# Heavy and light chain substitutions in an Fv against a bacterial cyclophilin-like domain protein

The target is a cyclophilin-like domain-containing protein from Bacteria, and the binder is an antibody Fv. Structures and binding outcomes on this page are all computed, so read them as predictions and not as experimental results. Residues are numbered sequentially along each chain as shown.

Target sequence: MDIRVTLDGRAVEADVNDSPAARDLATLLPLTLELRDFDGTERIGYPPRELTTEGAPAPVAARVGDIAYYVPWGNLALFHRDGPSASADLLVLGHIDAAPDRLAGAGRITIEAAS

Starting Fv, heavy and light chains: VH: EVQLQESGPSLVKPSQTLSLTCSVTGDSVSSEAWSWIRKFPGNKLEYMGYILTDGTAGYHPSLKSRISITRDTSKNQYYLQLNSVTTEDTATYYCARVKGDYWGQGTSVTVSS VL: DIVLTQSPATLSVTPGDSVSLSCRASQSIIFVLHWYQQKSHESPRLLIKYASTLMSGIPSRFSGSGSGTDFTLSINSVETEDFGMYFCQQNYDRPVTFGGGTKLEIK

The two are predicted to dock like this:
Amino acid sequence: MDIRVTLDGRAVEADVNDSPAARDLATLLPLTLELRDFDGTERIGYPPRELTTEGAPAPVAARVGDIAYYVPWGNLALFHRDGPSASADLLVLGHIDAAPDRLAGAGRITIEAAS
Amino acid sequence: EVQLQESGPSLVKPSQTLSLTCSVTGDSVSSEAWSWIRKFPGNKLEYMGYILTDGTAGYHPSLKSRISITRDTSKNQYYLQLNSVTTEDTATYYCARVKGDYWGQGTSVTVSS
Amino acid sequence: DIVLTQSPATLSVTPGDSVSLSCRASQSIIFVLHWYQQKSHESPRLLIKYASTLMSGIPSRFSGSGSGTDFTLSINSVETEDFGMYFCQQNYDRPVTFGGGTKLEIK
Repeated sequence: MDIRVTLDGRAVEADVNDSPAARDLATLLPLTLELRDFDGTERIGYPPRELTTEGAPAPVAARVGDIAYYVPWGNLALFHRDGPSASADLLVLGHIDAAPDRLAGAGRITIEAAS
Repeated sequence: EVQLQESGPSLVKPSQTLSLTCSVTGDSVSSEAWSWIRKFPGNKLEYMGYILTDGTAGYHPSLKSRISITRDTSKNQYYLQLNSVTTEDTATYYCARVKGDYWGQGTSVTVSS
Repeated sequence: DIVLTQSPATLSVTPGDSVSLSCRASQSIIFVLHWYQQKSHESPRLLIKYASTLMSGIPSRFSGSGSGTDFTLSINSVETEDFGMYFCQQNYDRPVTFGGGTKLEIK
């Protein structure tokens, strides 16, 4: 599915996959999230509610640029370094095509549906 | 329906290890994240830590040197181990699903000589 | 650590009164604030997640509001089963912390 993403007000190429959680995220768009660093590997922000875990595909490891949802705490994570091994706790929802330094410094993300 | 039940000693001596078990029914301990929370005399709640679906655990910084949270998926149980207890560890201990929607009934633990 | 300050510490009311309980955070937690009820000899019960989302099975007389640092739990027309302790919890940053609680008691 097609989305438009900005990091700190500047557009980046991005996409979300067709997983149930990614479609659930799409129902919340447009979103603006304040981001903060977590453990030097990811920027995190909170959607206004939890996303569905129903019908989740087999877990995959998070990689640089991935947008993921961390189930136990209900946050979105934007990875600027490779993340942990595949786990049912972490649902990869999509990918942002931006340099790792741009991702690591991001203070704000906007996500909108592309008409 | 998910149900949680704590079990373990009600009295532990200072300097010993407190060991508690949470038995989970109606859900798989490996499919969710689970936590331990305690309530001190005077109604102060402390979030002690959690265990994730991959078996990794996270702990409150003040407890990190003496706490361990583990699980046994074949028994559908997860555990709290708190080393070197003092009277300040006297509390009611709860197991809970990290989502916050299911809690055990709580078990009262007194640390006394 | 993010400190949550609940006020008042005790609120004495008559059934049928409407009340508001305050929870203030030491820094912005945006809306990542949850409310629990704990009655005597019971475990905590989750009432509201994310400041305002009422959990399934919780009576509609309960509602939550607020964002940033100031949050309110409202009970419209208190019933006798509502007496007990109320705790707020932030899940915005680690460690996860709770407020000190508000005791709702019969006048």

The site is mostly loop. W73 and P72 of the target form a greasy centre, with Y46, P47 and P48 as a second nonpolar patch. Charged residues surround them: R36, R49, E50 and D89.

In the starting model, heavy Y47, Y50 and V98 and light N91, R94 and V96 gather around W73, while heavy A33, L52 and V98 meet P72. Light I30, F31 and V32 cover Y46, and F31 also reaches P47 and P48. At the edges, light D93 pairs with R36, light K49 pairs with E50, and heavy T53 hydrogen-bonds to S87 and D89.

Each mutant below is compared with the reference, meaning the best design so far. The starting Fv is the first reference.

## 1. Light chain, D to R at position 93

Of the two, the reference and the light D to R mutant at position 93, the predicted better binder is the reference, by a plain margin. D93 sits in CDR-L3 and forms a salt bridge with target R36. The model does not place R93 with any confidence, and the salt bridge is gone. A likely reason is charge: the substitution sets a positive side chain near a positive target residue. The reference stays as it is.

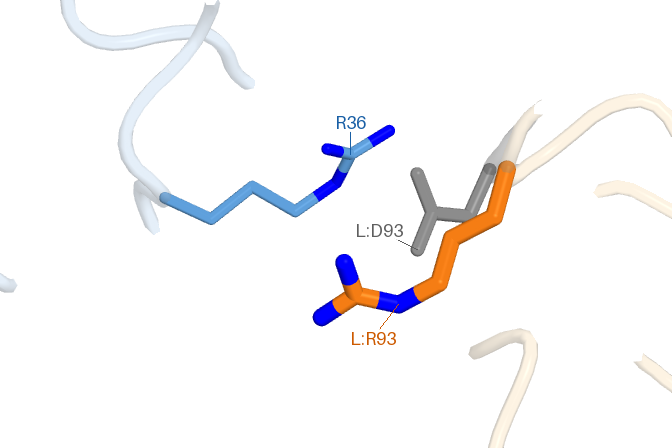
Close-up of light D93R with target R36; the old side chain is gray, the new one orange and the target blue. The close-ups each come from a single predicted structure, whose polar contacts are dashed; the discussion ignores those that don't recur across predictions.

## 2. Light chain, N to T at position 91

The predicted interaction between the target and the light N to T mutant at position 91 benefits greatly. This CDR-L3 residue lies against target W73, and both N91 and T91 make that contact. Nearby, the side chain of light Y92 gains a hydrogen bond to R36. Threonine is less polar than asparagine, which may suit the face of W73 better, though the contact itself looks much the same. The mutant becomes the reference.

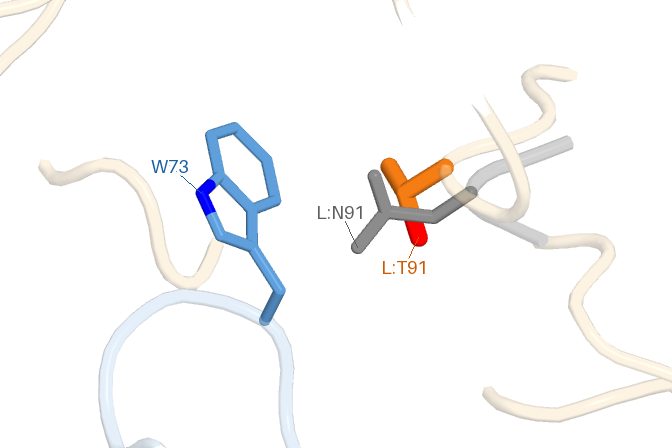
Close-up of light N91T with target W73.

## 3. Light chain, R to Y at position 94

What happens to predicted binding with light R to Y at position 94 is that it stays about where it was. R94, in CDR-L3, rests on target W73 in the reference; Y94 holds no steady contact with the target. Meanwhile the side chain of light Y50 picks up a hydrogen bond to the backbone of W73. That gain may offset the lost contact. The reference is kept.

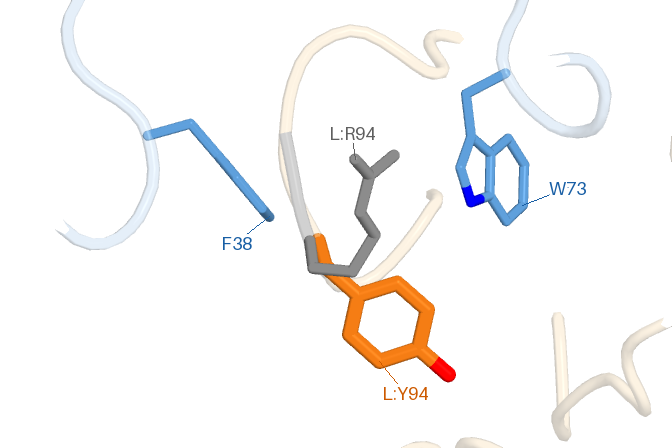
Close-up of light R94Y with target F38 and W73.

## 4. Light chain, I to E at position 30

Looked at light I to E at position 30 today. Predicted call: does next to nothing to binding. I30 is a CDR-L1 residue lying against target Y46, whereas E30 only grazes Y46 and E34. Swapping a nonpolar side chain for a charged one, close to another negative residue, could be expected to cost something, but no clear cost is predicted. The I30 contact may therefore contribute little. The reference does not change.

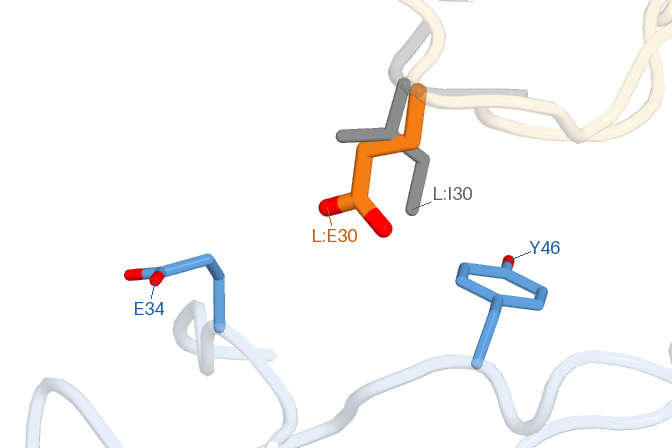
Close-up of light I30E with target E34 and Y46.

## 5. Light chain, F to Q at position 31 and R to Y at position 94

Of the two, the reference and the light mutant with F to Q at position 31 and R to Y at position 94, the predicted better binder is the reference, by a plain margin. F31, in CDR-L1, covers target Y46, P47 and P48. Q31 instead makes a side-chain hydrogen bond to the backbone of Y46, and neighbouring I30 loses its hold on Y46. Y94 again leaves W73, while light Y50 and T53 gain side-chain hydrogen bonds to the backbones of W73 and P48.

R to Y at position 94 alone is predicted neutral in this same reference, so the loss points to F31Q or to the pairing. Polar glutamine probably replaces the nonpolar cover poorly. The reference stands.

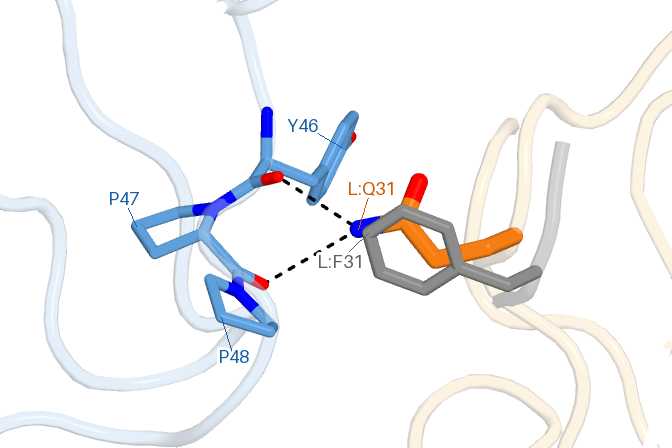
Close-up of light F31Q with target Y46, P47 and P48.

## 6. Heavy chain, A to P at position 33, and light chain, I to R at position 30

The predicted interaction between the target and the mutant with heavy A to P at position 33 and light I to R at position 30 suffers badly. Heavy A33, in CDR-H1, sits against target P72, and light I30 sits against Y46. Neither replacement is placed confidently by the model, so both contacts are in doubt. The substitutions arrive together, and the contacts do not show which one is responsible. The reference remains.

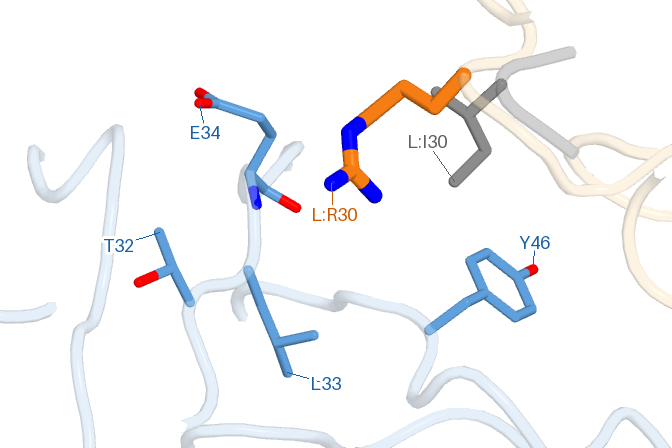
Close-up of light I30R with target T32, L33, E34 and Y46.

## 7. Light chain, T to V at position 53

What happens to predicted binding with light T to V at position 53 is that it goes up, by a plain margin. T53 is a CDR-L2 residue that only brushes target P48. V53 touches P48 just as lightly and reaches R49 as well. The two side chains are similar in size, so valine's lower polarity beside a proline is a plausible reason, though such slight contacts explain little. The mutant becomes the reference.

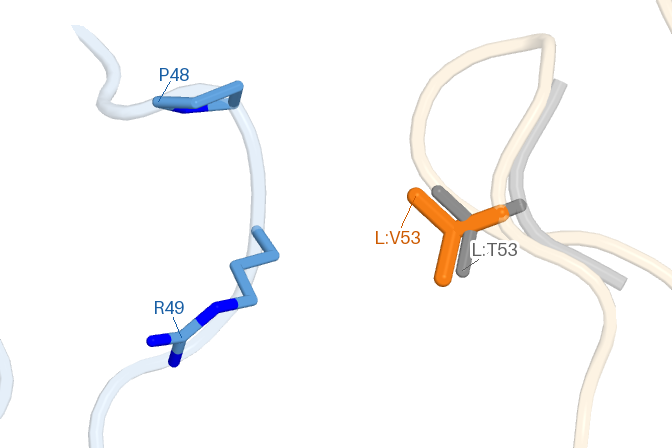
Close-up of light T53V with target P48 and R49.

## 8. Light chain, Y to L at position 92

Looked at light Y to L at position 92 today. Predicted call: strongly reduces binding. In the reference, this CDR-L3 tyrosine lies against target R36 and Y46, hydrogen-bonds to both through its backbone, and adds a side-chain hydrogen bond to R36. L92 still lies against both residues, but all of those hydrogen bonds are gone, and light I30 loses Y46. Losing the polar contacts together is the likely reason, since leucine keeps only the nonpolar part of the job. The reference is unchanged.

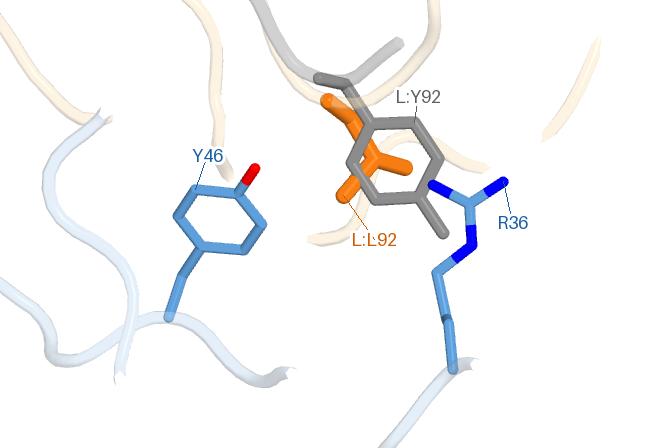
Close-up of light Y92L with target R36 and Y46.

## 9. Light chain, T to N at position 91

Of the two, the reference and the light T to N mutant at position 91, the predicted better binder is the reference, by a large margin. This restores the starting residue while V53 stays in place. N91 keeps its contact with target W73, but the side-chain hydrogen bond from light Y92 to R36 disappears. The result mirrors the earlier N to T substitution and again fits a preference for the less polar side chain against W73. T91 stays in the reference.

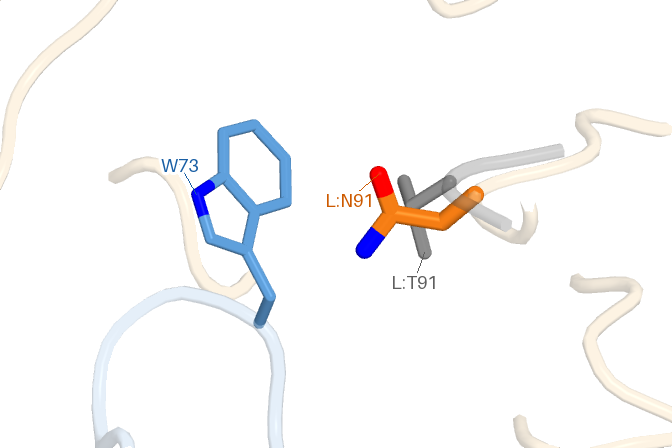
Close-up of light T91N with target W73.

## 10. Heavy chain, V to M at position 98, and light chain, V to L at position 96

The predicted interaction between the target and the mutant with heavy V to M at position 98 and light V to L at position 96 suffers badly. Heavy M98, in CDR-H3, still meets target P72 and W73, and light L96, in CDR-L3, still meets W73. Around them, however, heavy Y50 and light T91 lose W73, while light R94 gains a salt bridge with D39. Both new side chains are larger, and crowding around W73 may be the reason. The two effects cannot be separated. The reference holds.

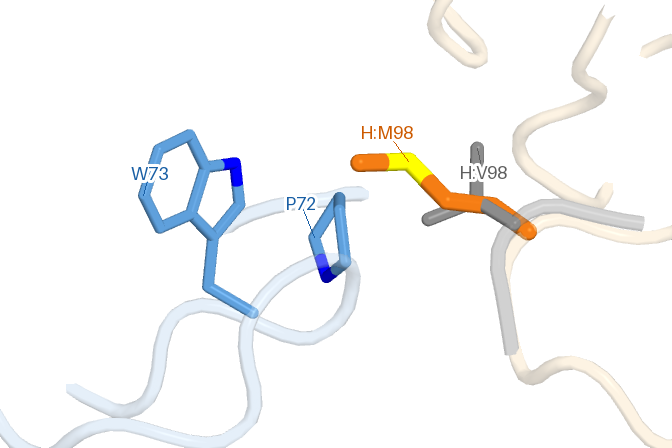
Close-up of heavy V98M with target P72 and W73.

## 11. Light chain, D to M at position 93

What happens to predicted binding with light D to M at position 93 is that it stays roughly level. In this reference D93 only skims target R36, and M93 does the same. The side chain of light Y92 loses its hydrogen bond to R36, with no clear cost predicted. Neutral methionine does not set a positive charge against R36 as arginine does, which may be why it is tolerated. The reference is retained.

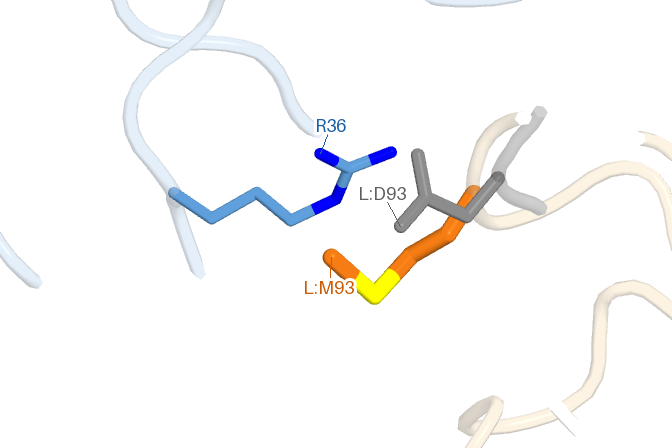
Close-up of light D93M with target R36.

## 12. Heavy chain, W to R at position 34, and light chain, M to Q at position 55

Looked at heavy W to R at position 34 with light M to Q at position 55 today. Predicted call: enhances binding, by a plain margin. Heavy position 34 is in CDR-H1 and light position 55 in CDR-L2. Neither holds a steady contact with the target before or after the change. The contacts therefore do not explain the gain, nor do they show which substitution brings it. The double mutant becomes the reference.

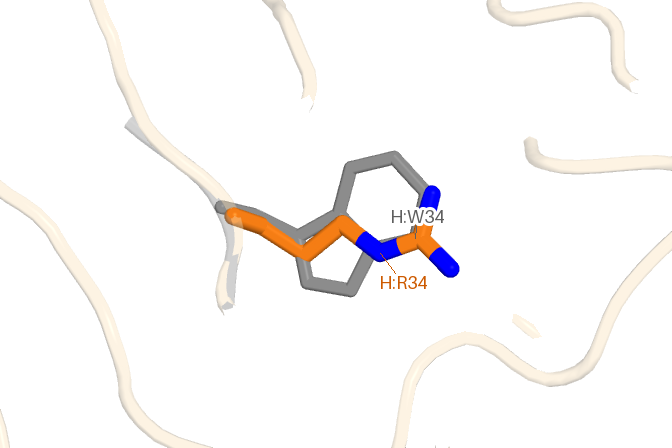
Close-up of heavy W34R, with no target residue close enough to be drawn.

## 13. Light chain, V to T at position 32

Of the two, the reference and the light V to T mutant at position 32, the predicted better binder is the reference, by a large margin. This CDR-L1 residue lies against target Y46, and T32 keeps that contact. On the heavy chain, T53 loses A88, and D54 comes close to D89, a like charge. Threonine is about valine's size but more polar, which may suit Y46 less well; the contacts hardly account for so large a drop. V32 stays.

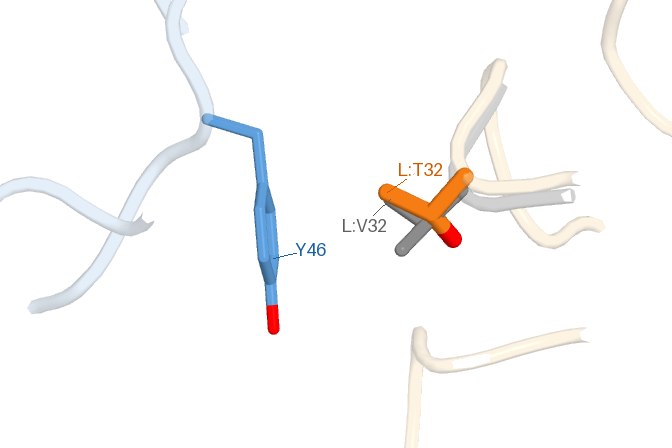
Close-up of light V32T with target Y46.

## 14. Heavy chain, L to M at position 52

The predicted interaction between the target and the heavy L to M mutant at position 52 suffers, by a plain margin. L52, in CDR-H2, only grazes target Y70, P72 and D89. M52 makes fuller contact with Y70, P72 and W73, yet the prediction is worse. Heavy D54 also comes close to D89, and repulsion between these negative charges may outweigh the added contact. L52 remains in the reference.

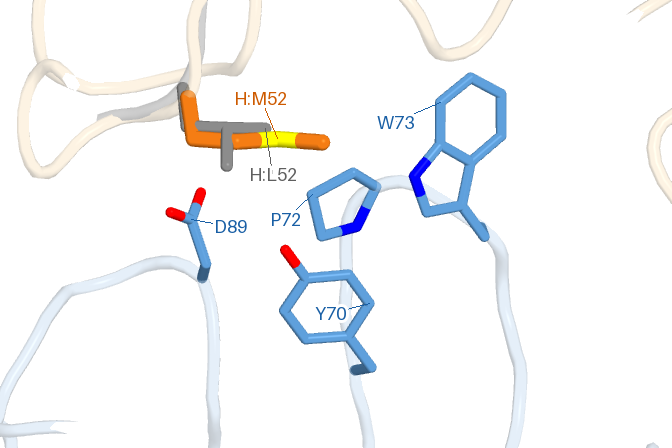
Close-up of heavy L52M with target Y70, P72, W73 and D89.

## 15. Light chain, F to I at position 31

What happens to predicted binding with light F to I at position 31 is that it barely moves. F31 covers target Y46, P47 and P48; the smaller I31 keeps only P48, and light I30 loses Y46. The side chain of heavy T53 gains a hydrogen bond to S87. Isoleucine is still nonpolar, which may be why it is tolerated better than glutamine. The reference keeps F31.

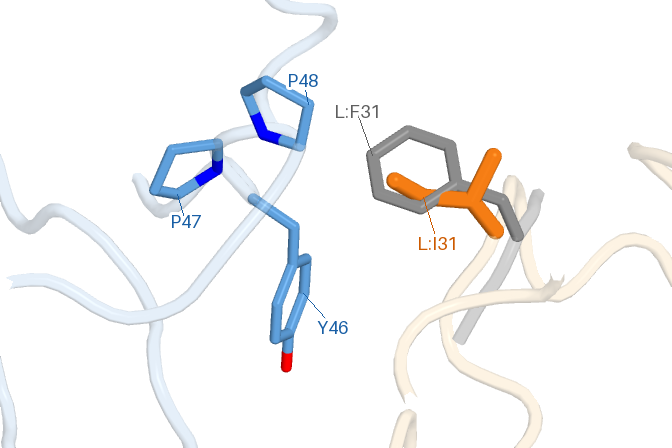
Close-up of light F31I with target Y46, P47 and P48.

## 16. Heavy chain, L to A at position 52 and K to R at position 99

Looked at heavy L to A at position 52 with K to R at position 99 today. Predicted call: strongly reduces binding. A52 loses the light touches on target Y70 and P72 and only brushes D89. In CDR-H3, K99 grazes E50, T53 and V71, while R99 forms a salt bridge with E50. Light Y92 loses its side-chain hydrogen bond to R36. The smaller alanine may leave a gap that the new salt bridge does not repay, but the pair is not separated. The reference stays put.

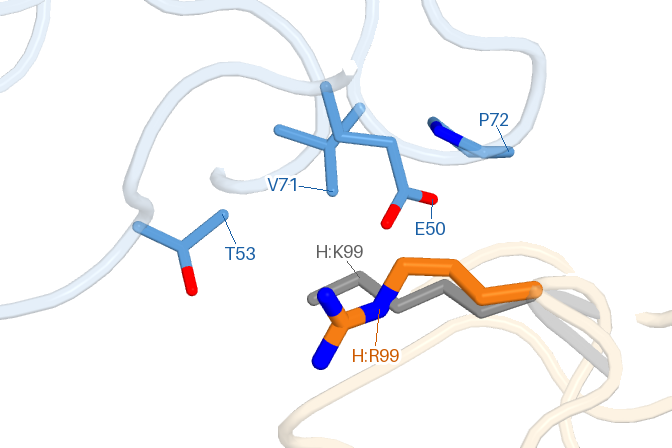
Close-up of heavy K99R with target E50, T53, V71 and P72.

## 17. Heavy chain, L to E at position 52

Of the two, the reference and the heavy L to E mutant at position 52, the predicted better binder is the reference, by a large margin. E52 gains a hydrogen bond to target Y70 but brings a negative charge close to D89. Heavy T53 loses A88, and light Y92 loses its side-chain hydrogen bond to R36. Repulsion from D89 is the likely reason. L52 is kept.

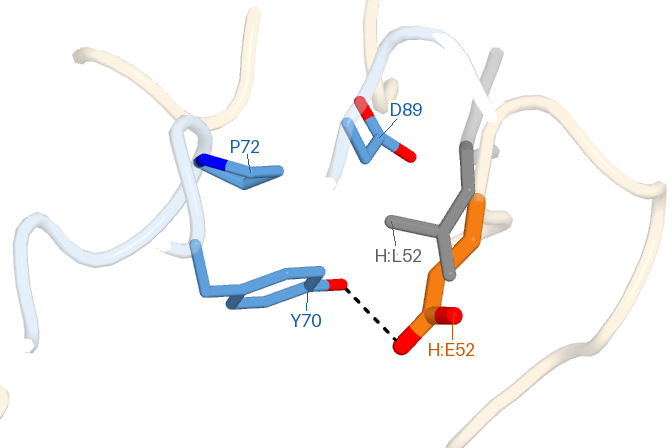
Close-up of heavy L52E with target Y70, P72 and D89.

## The final design

The best design overall is the reference set by the double mutant at heavy position 34 and light position 55. It differs from the start by heavy W34R and light N91T, T53V and M55Q, and it is predicted to bind far better than the starting Fv.

Final Fv, heavy and light chains: VH: EVQLQESGPSLVKPSQTLSLTCSVTGDSVSSEARSWIRKFPGNKLEYMGYILTDGTAGYHPSLKSRISITRDTSKNQYYLQLNSVTTEDTATYYCARVKGDYWGQGTSVTVSS VL: DIVLTQSPATLSVTPGDSVSLSCRASQSIIFVLHWYQQKSHESPRLLIKYASVLQSGIPSRFSGSGSGTDFTLSINSVETEDFGMYFCQQTYDRPVTFGGGTKLEIK

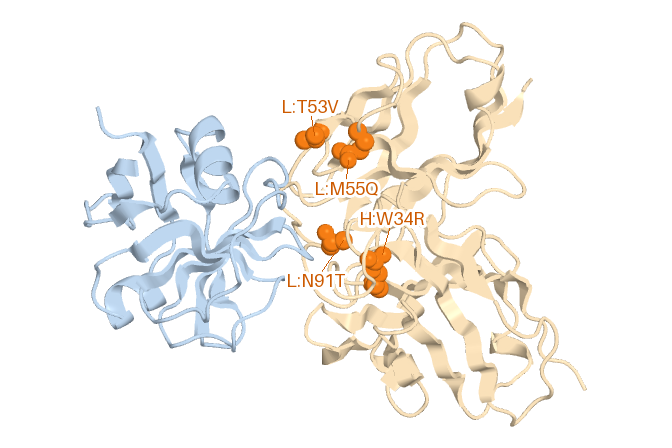
The whole final complex, target pale blue and binder pale orange, with side chains that differ from the start as orange spheres.

## What this target wants from a binder

The predictions favor a compact, mostly nonpolar cluster around target W73 and P72. Heavy Y47, Y50 and V98 and light T91, R94 and V96 meet W73, with heavy A33 and V98 on P72. At light position 91, threonine is preferred to asparagine in both directions tested. Enlarging heavy V98 and light V96 together is unfavorable, though either could be the cause. Light R94 appears replaceable.

Over Y46, P47 and P48, the predictions favor nonpolar side chains at light positions 31 and 32. Phenylalanine and isoleucine serve about equally at 31, while glutamine there looks costly. Valine is much preferred to threonine at 32. Light position 30 tolerates glutamate; arginine there was tried only beside a second substitution, so its own effect is unknown. Valine is favored at light position 53.

Near R36, light Y92 is worth keeping for its combination of contact and hydrogen bonds. Light position 93 accepts aspartate or methionine, but a positive charge is best avoided. Near D89, heavy T53 supplies hydrogen bonds, and heavy position 52 favors leucine: methionine is worse and glutamate much worse, while alanine was tested only alongside K99R. Light K49 pairs with E50 in the final model, but no substitution tests it. The gain from heavy W34R with light M55Q remains unexplained and should not be turned into a rule.